Editing a nanobody against the GTP pyrophosphokinase YwaC

The starting design is a 119-residue nanobody that sits against a helix, a strand and nearby loops of YwaC, a GTP pyrophosphokinase from Bacillota. All the complexes described here are models, and the binding outcomes are predicted from them rather than measured.

Target sequence: MDKLLVDEKDITLLKESEMLHGSYQEMVEMRLLYNAAIKQISTKLEILNEEFNVKNARNPIHHVEARLKSPQSIIKKLNLKSMDISITSAKQLNDIAGIRVVCGYLDDVYNIAEMLLMQTDIKLVKYQDYIKQPNFNGYRSLHLDIEVPVFLSDHIENVIVEVQIRTVAQDFWASLEHDIRYKSDKYIPQDICDDMLQSANEIAEIDLKMQETFKKIQNI

Starting nanobody: QVQLQESGGGLVQSGGSLRLSCAASRNSLRPVIMGWYRQAPGNQRELVASITLLFDIEYVDSVKGRFTISRDIAENTVYLQMNSLNPEDTAVYYCKGRLRRRGRNYDYWGKGTQVTVSS

Backbone model:
């Protein structure tokens, strides 16, 4: 029994590399680069959150989540963009690495975004404000595609990371909408789509009310 | 200390176009607002256009639809595309940058660049 011990991490990486028509070494290097970029941005966010707390006795960030896009999702995206299925083509995507920043208030979302964009080692690649102009389904979040330098032992690699900044309430809606859409293989009836949209709009009104209430308390 | 370097001014005929640029010379952090102001002789300096780090844009009414402000955050540079120019646009155009430090705003101005629109 012990003679067949196999490292599950190596098996997973080999399978993922084969799905993208790449080598095991290429997959290891890709994971290194994108995880390093995530660590750098997460550290910046931690510092900014602590600085804000020292100055204002409050943390604007509730929590931070990080993820790497699955090989299946990468293939789907490459096909939608009519690109070759390869690790090289995958690195052209902006959303291989994702960071989700969940904040308390609407103002916190924009304050965090501004603080990130003031960092001179961050390059903005794409800016989408779905809070001001929600998606068709009512999705609200702020999206930044940013490029950061990863300083390796003998060279620099520039890595793009998608940063999503939203409130707790926006994250609540987005997570449940994702669950509904992911589990459905079928067309979603219009009346259900309308219910989801109505819920998003009601949540947005609550976000505004909670921020107004907080501002009133600060004036006591 | 931030220095702002304007370029792109000059003489142009009515109906013509010019593109102004303004680069901030240094800072580990970027201005939260950059913009353009203009001053004609005998007048006070007035806002023409401004743009934030979050791409919130403001124009004075007289230039809406003719002027376009844009920003390259990585190059720390702001641009003003001026189309359909008329003699009333003749002025010295100043770049302005606003830095936020320790909760305070600090405004910096360029030296200005002359824009002259002939009939």
């Amino acid at each position: 029994m012990d003679k067949l011990l196999v490292d599950e991490k190596d098996i997973t990486l080999l399978k993922e590399s084969e799905m993208l028509h790449g080598s095991y070494q290429e997959m290891v290097e890709m994971r290194l680069l994108y995880n390093a970029a995530i660590k750098q941005i997460s550290t910046k966010l931690e510092i900014l959150n602590e600085e804000f707390n020292v100055k204002n006795a409050r943390n604007p960030i509730h929590h931070v989540e990080a993820r790497l896009k699955s090989p299946q999702s990468i293939i789907k995206k490459l096909n939608l963009k009519s690109m070759d299925i390869s690790i090289t083509s995958a690195k052209q995507l902006n959303d291989i690495a994702g960071i989700r920043v969940v904040c308390g208030y609407l103002d916190d979302v924009y304050n965090i975004a501004e603080m990130l964009l003031m960092q001179t080692d961050i390059k903005l690649v794409k800016y989408q404000d779905y809070i001001k102009q929600p998606n068709f389904n009512g999705y609200r979040s702020l999206h930044l595609d940013i490029e950061v330098p990863v300083f390796l032992s003998d060279h620099i690699e520039n890595v793009i990371v998608e940063v999503q900044i939203r409130t707790v309430a926006q994250d609540f809606w987005a997570s449940l909408e994702h669950d509904i859409r992911y589990k459905s293989d079928k067309y979603i009836p219009q009346d259900i789509c309308d219910d989801m949209l109505q819920s998003a709009n009601e949540i947005a009104e609550i976000d505004l009310k909670m921020q107004e209430t907080f501002k009133k308390i600060q004036n006591i | 200390q931030v220095q702002l370097q304007e370029s792109g001014g000059g003489l142009v005929q009515s109906g013509g176009s010019l593109r102004l640029s303004c680069a901030a010379s240094r800072n580990s952090l970027r201005p939260v607002i950059m913009g353009w102001y203009r001053q004609a002789p005998g007048n006070q300096r007035e806002l023409v256009a401004s743009i934030t780090l979050l791409f919130d844009i403001e124009y004075v009414d007289s230039v809406k639809g003719r002027f376009t402000i844009s920003r390259d955050i990585a190059e720390n540079t702001v641009y003003l595309q001026m189309n359909s120019l008329n003699p009333e646009d003749t002025a010295v155009y100043y770049c302005k940058g606003r830095l936020r430090r320790r909760g305070r705003n600090y405004d910096y101005w360029g030296k200005g660049t002359q824009v002259t629109v002939s009939s």

Numbering runs sequentially along each chain, with no antibody scheme. In the nanobody's CDR1, R30 hydrogen bonds to the target backbone at L117, Q119, T120 and I122 and rests against M118 and T120, while V32 touches target E114 and M118. In CDR2, L53 lies on the target helix at E114, L117 and M118. Binder L54 nestles against Y110, A113, E114 and Y127, with a backbone hydrogen bond to Y127, and binder F55 covers the strand residues L124 and Y127.

Binder D56 forms a salt bridge with target K132, and R100 in CDR3 forms one with target E114. The framework residue A74 touches target K123. Each mutant is built on, and compared with, the current lead, initially this design.

The first mutant combines S28G and P31L in CDR1 and is predicted to improve binding. Binder position 28 only grazes target T120 before and after, position 31 has no lasting contact either way, and A74 loses its contact with target K123. The contacts do not explain the gain. Adding glycine and removing proline both free up the backbone, which may help the loop settle, but neither edit can be credited alone. Both carry forward in the current lead.

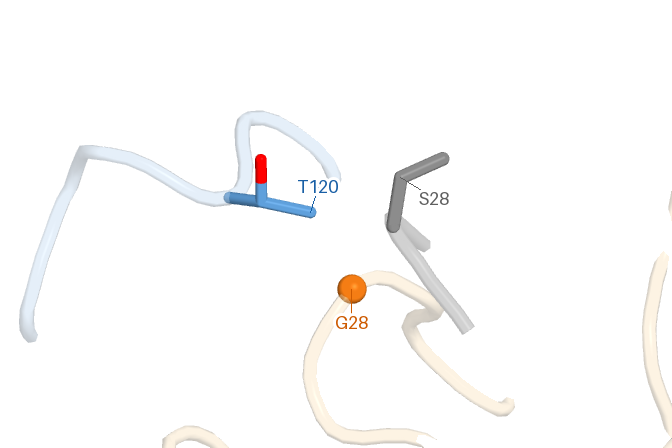
S28G near target T120, with the old binder laid onto the new pose, the old side chain in gray, the new one in orange and target residues in blue. Throughout, dashed lines are the polar contacts of just the one model drawn; a bond that most other predictions lack is treated as absent in the text.

With F55Q, predicted affinity falls sharply. Glutamine still lies against target L124 and Y127, and binder I73 picks up a contact with L124. However, a flexible polar amide is probably a poor substitute for a flat, nonpolar ring on this hydrophobic stretch of strand. F55 stays.

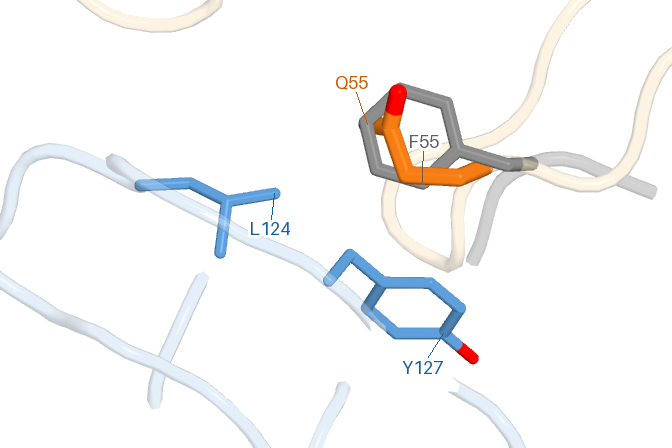
F55Q with target L124 and Y127.

Pairing G28T with L54N makes the modelled interaction much weaker. Binder T28 loses the faint touch on target T120. N54 keeps the backbone hydrogen bond to target Y127, still touches Y110 and adds a hydrogen bond to its backbone, but gives up leucine's packing against A113, E114 and Y127. The new polar bond seems not to repay that loss, although the edit at 28 could contribute. Neither is kept.

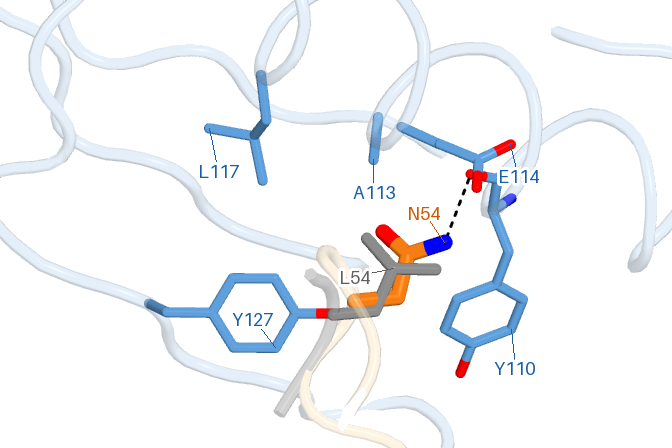
L54N among target Y110, A113, E114, L117 and Y127.

F55L is computed to be strongly unfavorable. Where phenylalanine covered target L124 and Y127, the leucine mutant has no reliable pose from which to read contacts. Leucine is hydrophobic too, so the site appears to need the size or flat shape of the ring as well.

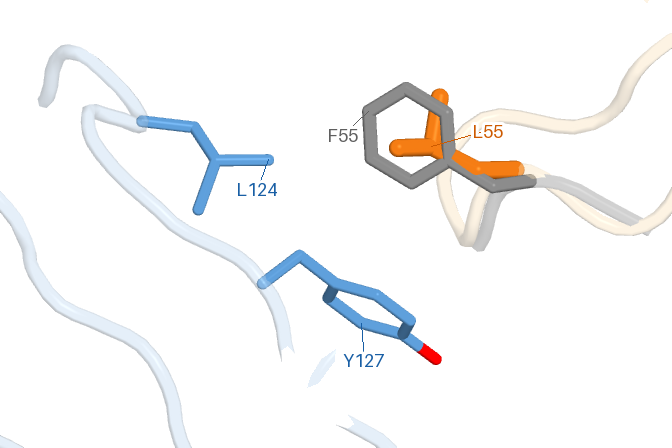
F55L with target L124 and Y127.

V32I leaves predicted affinity essentially unchanged. In the current lead, binder V32 rests on target M118, and isoleucine does the same. Its extra methyl group seems to fit without finding a new partner, and the lead keeps valine.

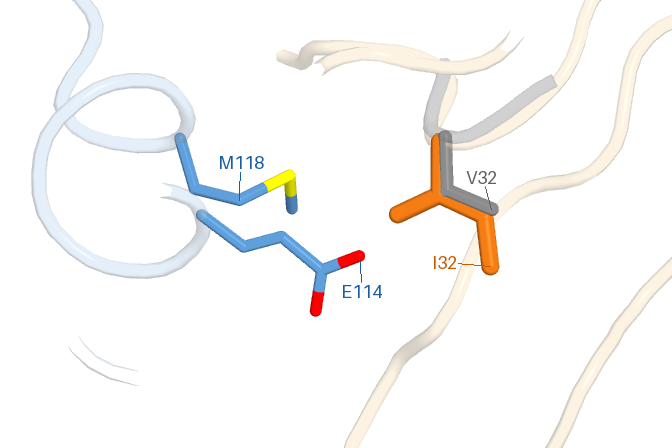
V32I beside target E114 and M118.

Combining G28I with V32I is computed to be about neutral. Binder I32 takes over valine's contact with target M118, while I28 loses glycine's marginal contact with T120. Position 28 apparently tolerates a branched side chain, which points toward L54N as the main problem in the earlier G28T pair. The lead is unchanged.

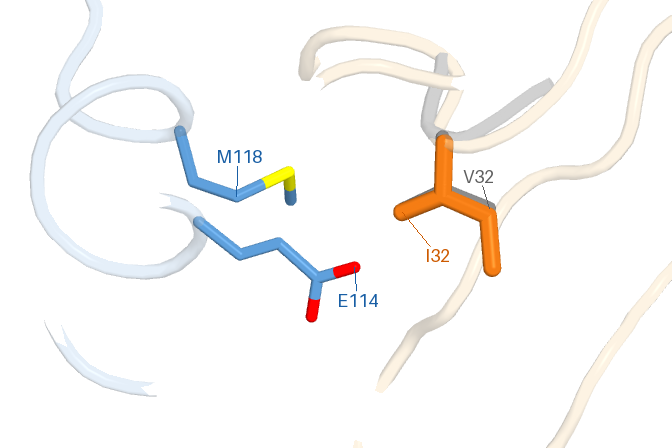
V32I in this double mutant, with target E114 and M118.

L53Y together with D56Y is expected to reduce affinity greatly. The lead's L53 fits against target E114, L117 and M118, and its D56 pairs with K132, but the mutant cannot be placed with confidence. A tyrosine may crowd the helix at 53, and at 56 it removes the negative charge. Either could be responsible, and both are discarded.

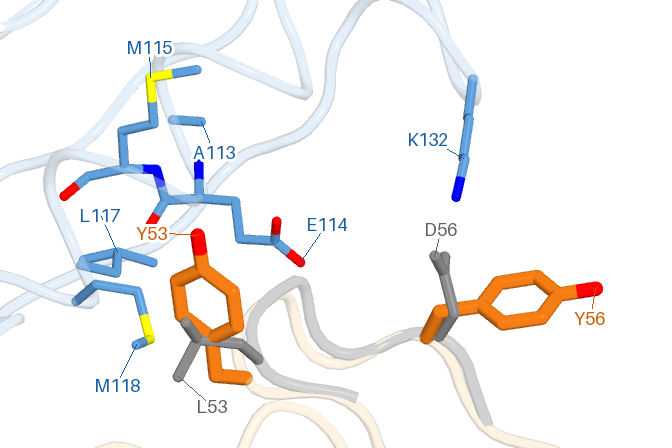
L53Y and D56Y laid onto the earlier design's pose, with target A113, E114, M115, L117, M118 and K132.

F55I is predicted to impair binding severely. The ring that lay on target L124 and Y127 is gone, and no dependable pose emerges. Isoleucine branches next to the backbone and offers no flat face, so this result reinforces the idea that hydrophobicity alone is insufficient at 55.

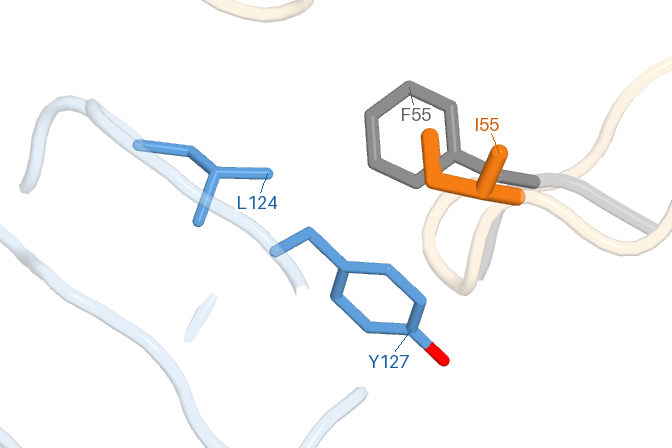
F55I with target L124 and Y127.

For R30G plus L54I, the modelled interaction gets far weaker. The mutant has no trustworthy pose. Glycine cannot reproduce the hydrogen bonds that binder R30's side chain can offer the target backbone from L117 to I122, or its packing on M118 and T120. Isoleucine also reshapes the side chain facing target Y110, A113 and E114. Losing arginine is the more drastic change chemically, but the effects cannot be separated, and neither edit is retained.

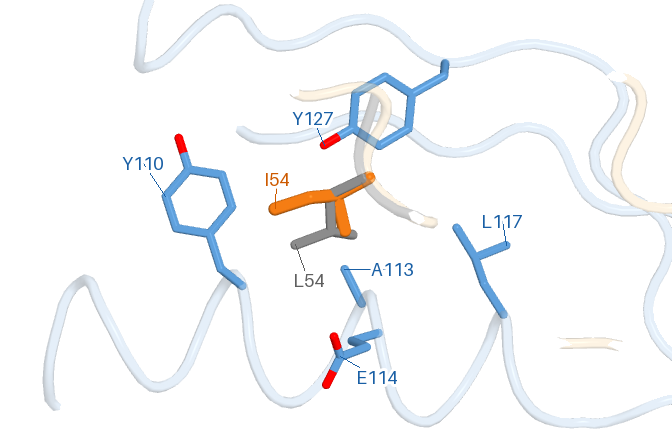
L54I laid onto the earlier design's pose, with target Y110, A113, E114, L117 and Y127.

G28Y with L54P brings a steep fall in predicted affinity. The pose is too uncertain to assign contacts. Binder G28 hardly met the target, whereas L54 both packed against it and made a backbone hydrogen bond to Y127. Proline lacks an amide hydrogen and constrains the loop, so it is the likelier culprit, though the bulky tyrosine is not cleared. The lead stands.

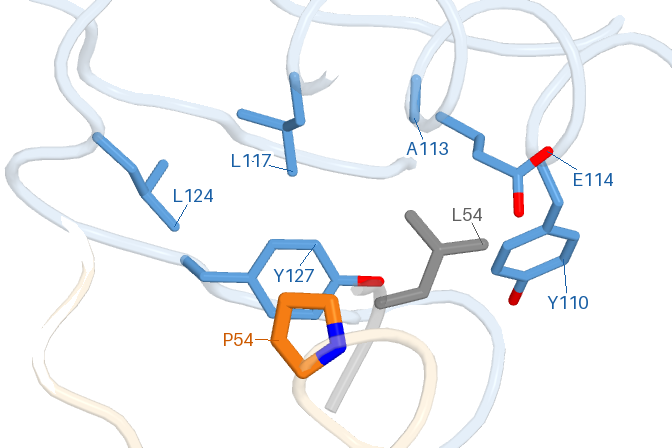
L54P laid onto the earlier design's pose, with target Y110, A113, E114, L117, L124 and Y127.

L53V is expected to enhance affinity. Valine keeps leucine's contacts with target E114 and M118 and lets go of L117, while binder V32 now packs against E114 as well. A shorter nonpolar side chain may let the neighboring residues seat better on the helix. This single edit joins the current lead.

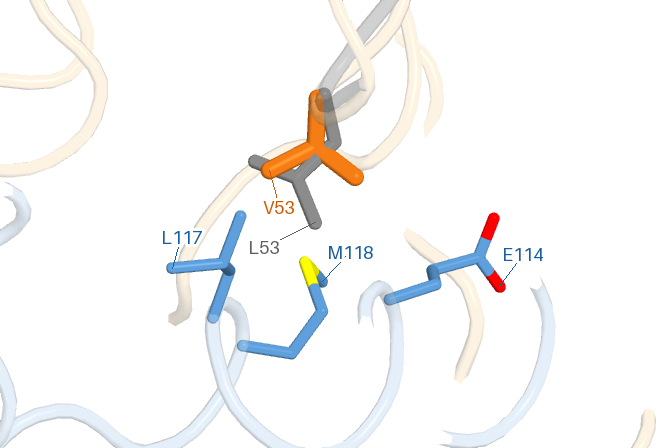
L53V against target E114, L117 and M118.

When V32I and L54V are made together, predicted affinity rises. Binder I32 touches target E114 and M118, just as valine did. V54 preserves leucine's packing on target Y110, A113 and E114 and the backbone hydrogen bond to Y127, while binder D56 loses its salt bridge with K132. The contacts offer no clear reason for the gain, though a compact residue at 54 may fit more snugly. V32I was neutral earlier, but that was before L53V, so the credit stays with the pair. Both enter the current lead.

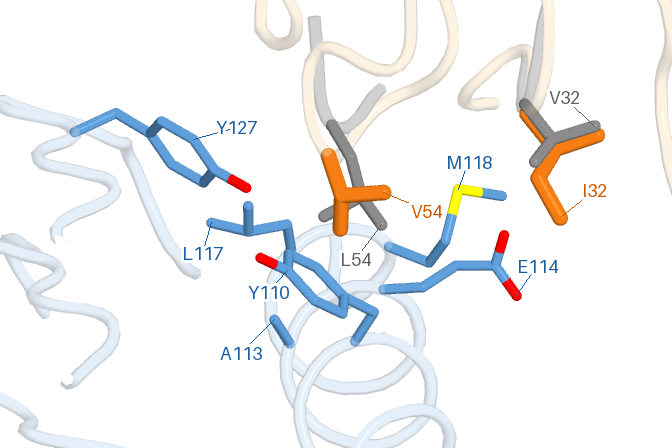
L54V and V32I with target Y110, A113, E114, L117, M118 and Y127.

N105Y, in CDR3, makes no appreciable difference to predicted binding. Neither asparagine nor tyrosine holds a contact with the target, so the added ring seems to have nothing to lean on. It is not adopted.

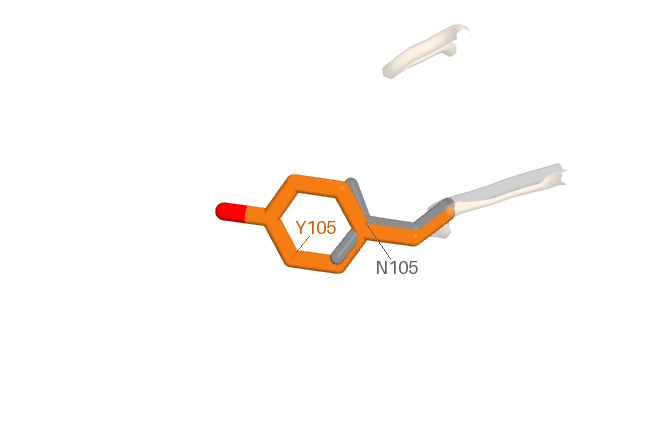
N105Y, with no target residue close enough to draw.

With I33E, the modelled interaction stays about as strong. Binder position 33 makes no consistent target contact with either side chain, which probably explains why a new charge is tolerated. Binder V53 gains a contact with target L117 without evident benefit, and the lead keeps I33.

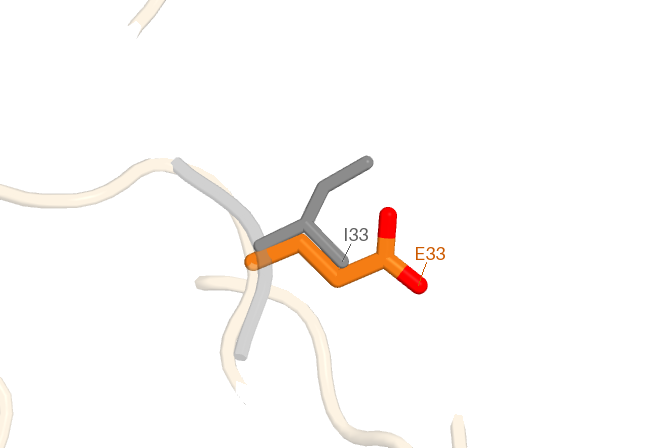
I33E, with no target residue near enough to be shown.

Putting I33E and N105Y together also leaves predicted affinity level. Both binder positions remain out of regular contact with the target, so the pair behaves like its separate parts and is set aside.

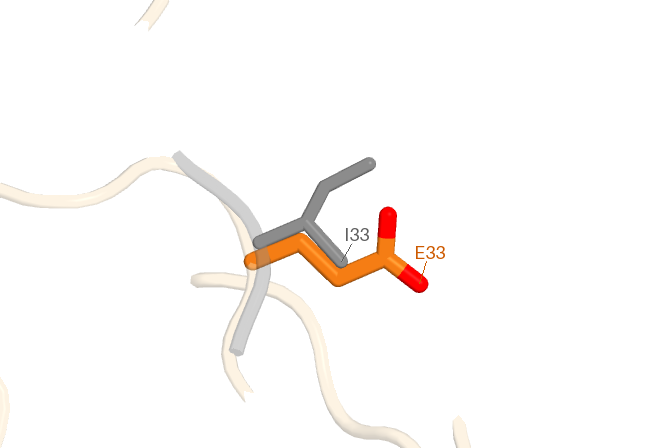
I33E in the double mutant, with no target residue within drawing range.

F55M with D56L is computed to be highly unfavorable. Methionine reaches target Y127 but loses phenylalanine's contact with L124. Binder D56 only brushes target K132 in the current lead, and leucine does likewise. Poorer coverage of the strand is the most plausible cause and fits the other substitutions at 55, although D56L is not tested alone. Neither carries forward.

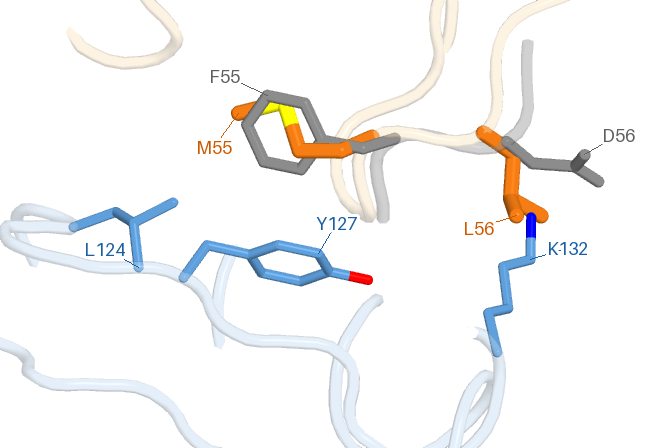
F55M and D56L with target L124, Y127 and K132.

I32L plus F55V is predicted to impair binding substantially. Binder L32 keeps isoleucine's contacts with target E114 and M118, but V55 touches only Y127 and leaves L124. Binder V54 gains packing against Y127, apparently too little to compensate. The missing ring is again the likelier explanation, and the lead is retained.

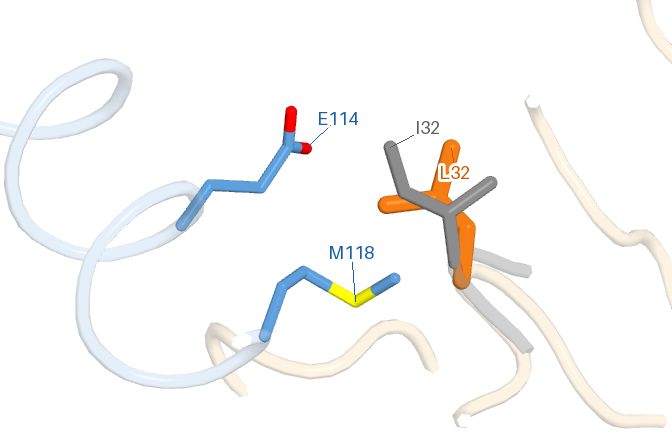
I32L beside target E114 and M118.

R30L with D56E weakens the modelled interaction drastically. No convincing pose is found. In the lead, binder R30 hydrogen bonds to the target backbone at L117, Q119 and I122 and packs on M118 and T120. Leucine might supply some packing, but its side chain cannot donate hydrogen bonds. D56E keeps the charge at a position that barely reaches target K132, so R30L probably matters more. Both are dropped.

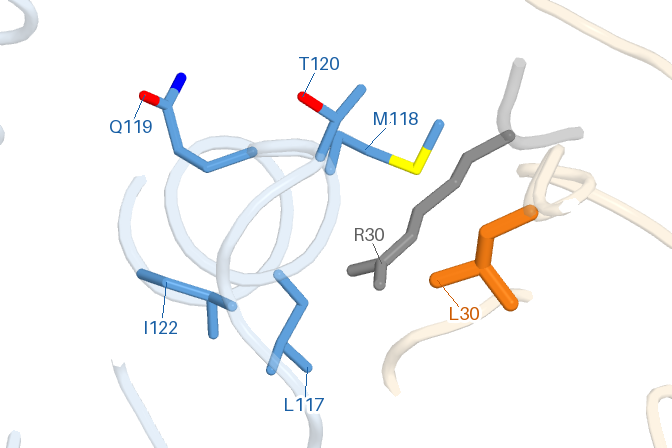
R30L with target L117, M118, Q119, T120 and I122.

The best design overall carries S28G, P31L, V32I, L53V and L54V. It is predicted to bind far more strongly than the starting nanobody, and its interface is modelled with confidence.

Final nanobody: QVQLQESGGGLVQSGGSLRLSCAASRNGLRLIIMGWYRQAPGNQRELVASITVVFDIEYVDSVKGRFTISRDIAENTVYLQMNSLNPEDTAVYYCKGRLRRRGRNYDYWGKGTQVTVSS

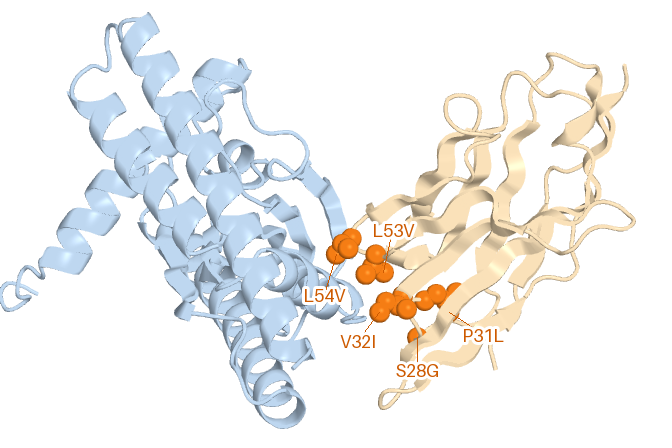
The whole final complex, with the target in pale blue, the binder in pale orange and side chains that differ from the start as orange spheres.

Against this face of YwaC, the predictions favor phenylalanine at binder position 55, spanning target L124 and Y127. Every mutant with a polar or aliphatic replacement there fares far worse, and other aromatics are untested. They also favor keeping R30, which hydrogen bonds to the target backbone where the helix runs into a loop, although it is only ever replaced alongside another edit. R100 retains its salt bridge to target E114 and is never varied.

Along the helix, the predictions favor compact, branched nonpolar side chains: valine at 53 and isoleucine or valine at 32 against target E114 and M118, and valine at 54 against Y110, A113 and E114, with its backbone free to bond to Y127. Tyrosine at 53 and asparagine, proline or isoleucine at 54 appear only in double mutants with much weaker predicted binding, so they are best avoided, with individual blame uncertain. G28 and L31 are favored as a pair despite making little contact. The salt bridge to target K132 appears dispensable, though no mutant replacing D56 does well, and the edits at 33 and 105, which lack steady target contact, bring no predicted gain.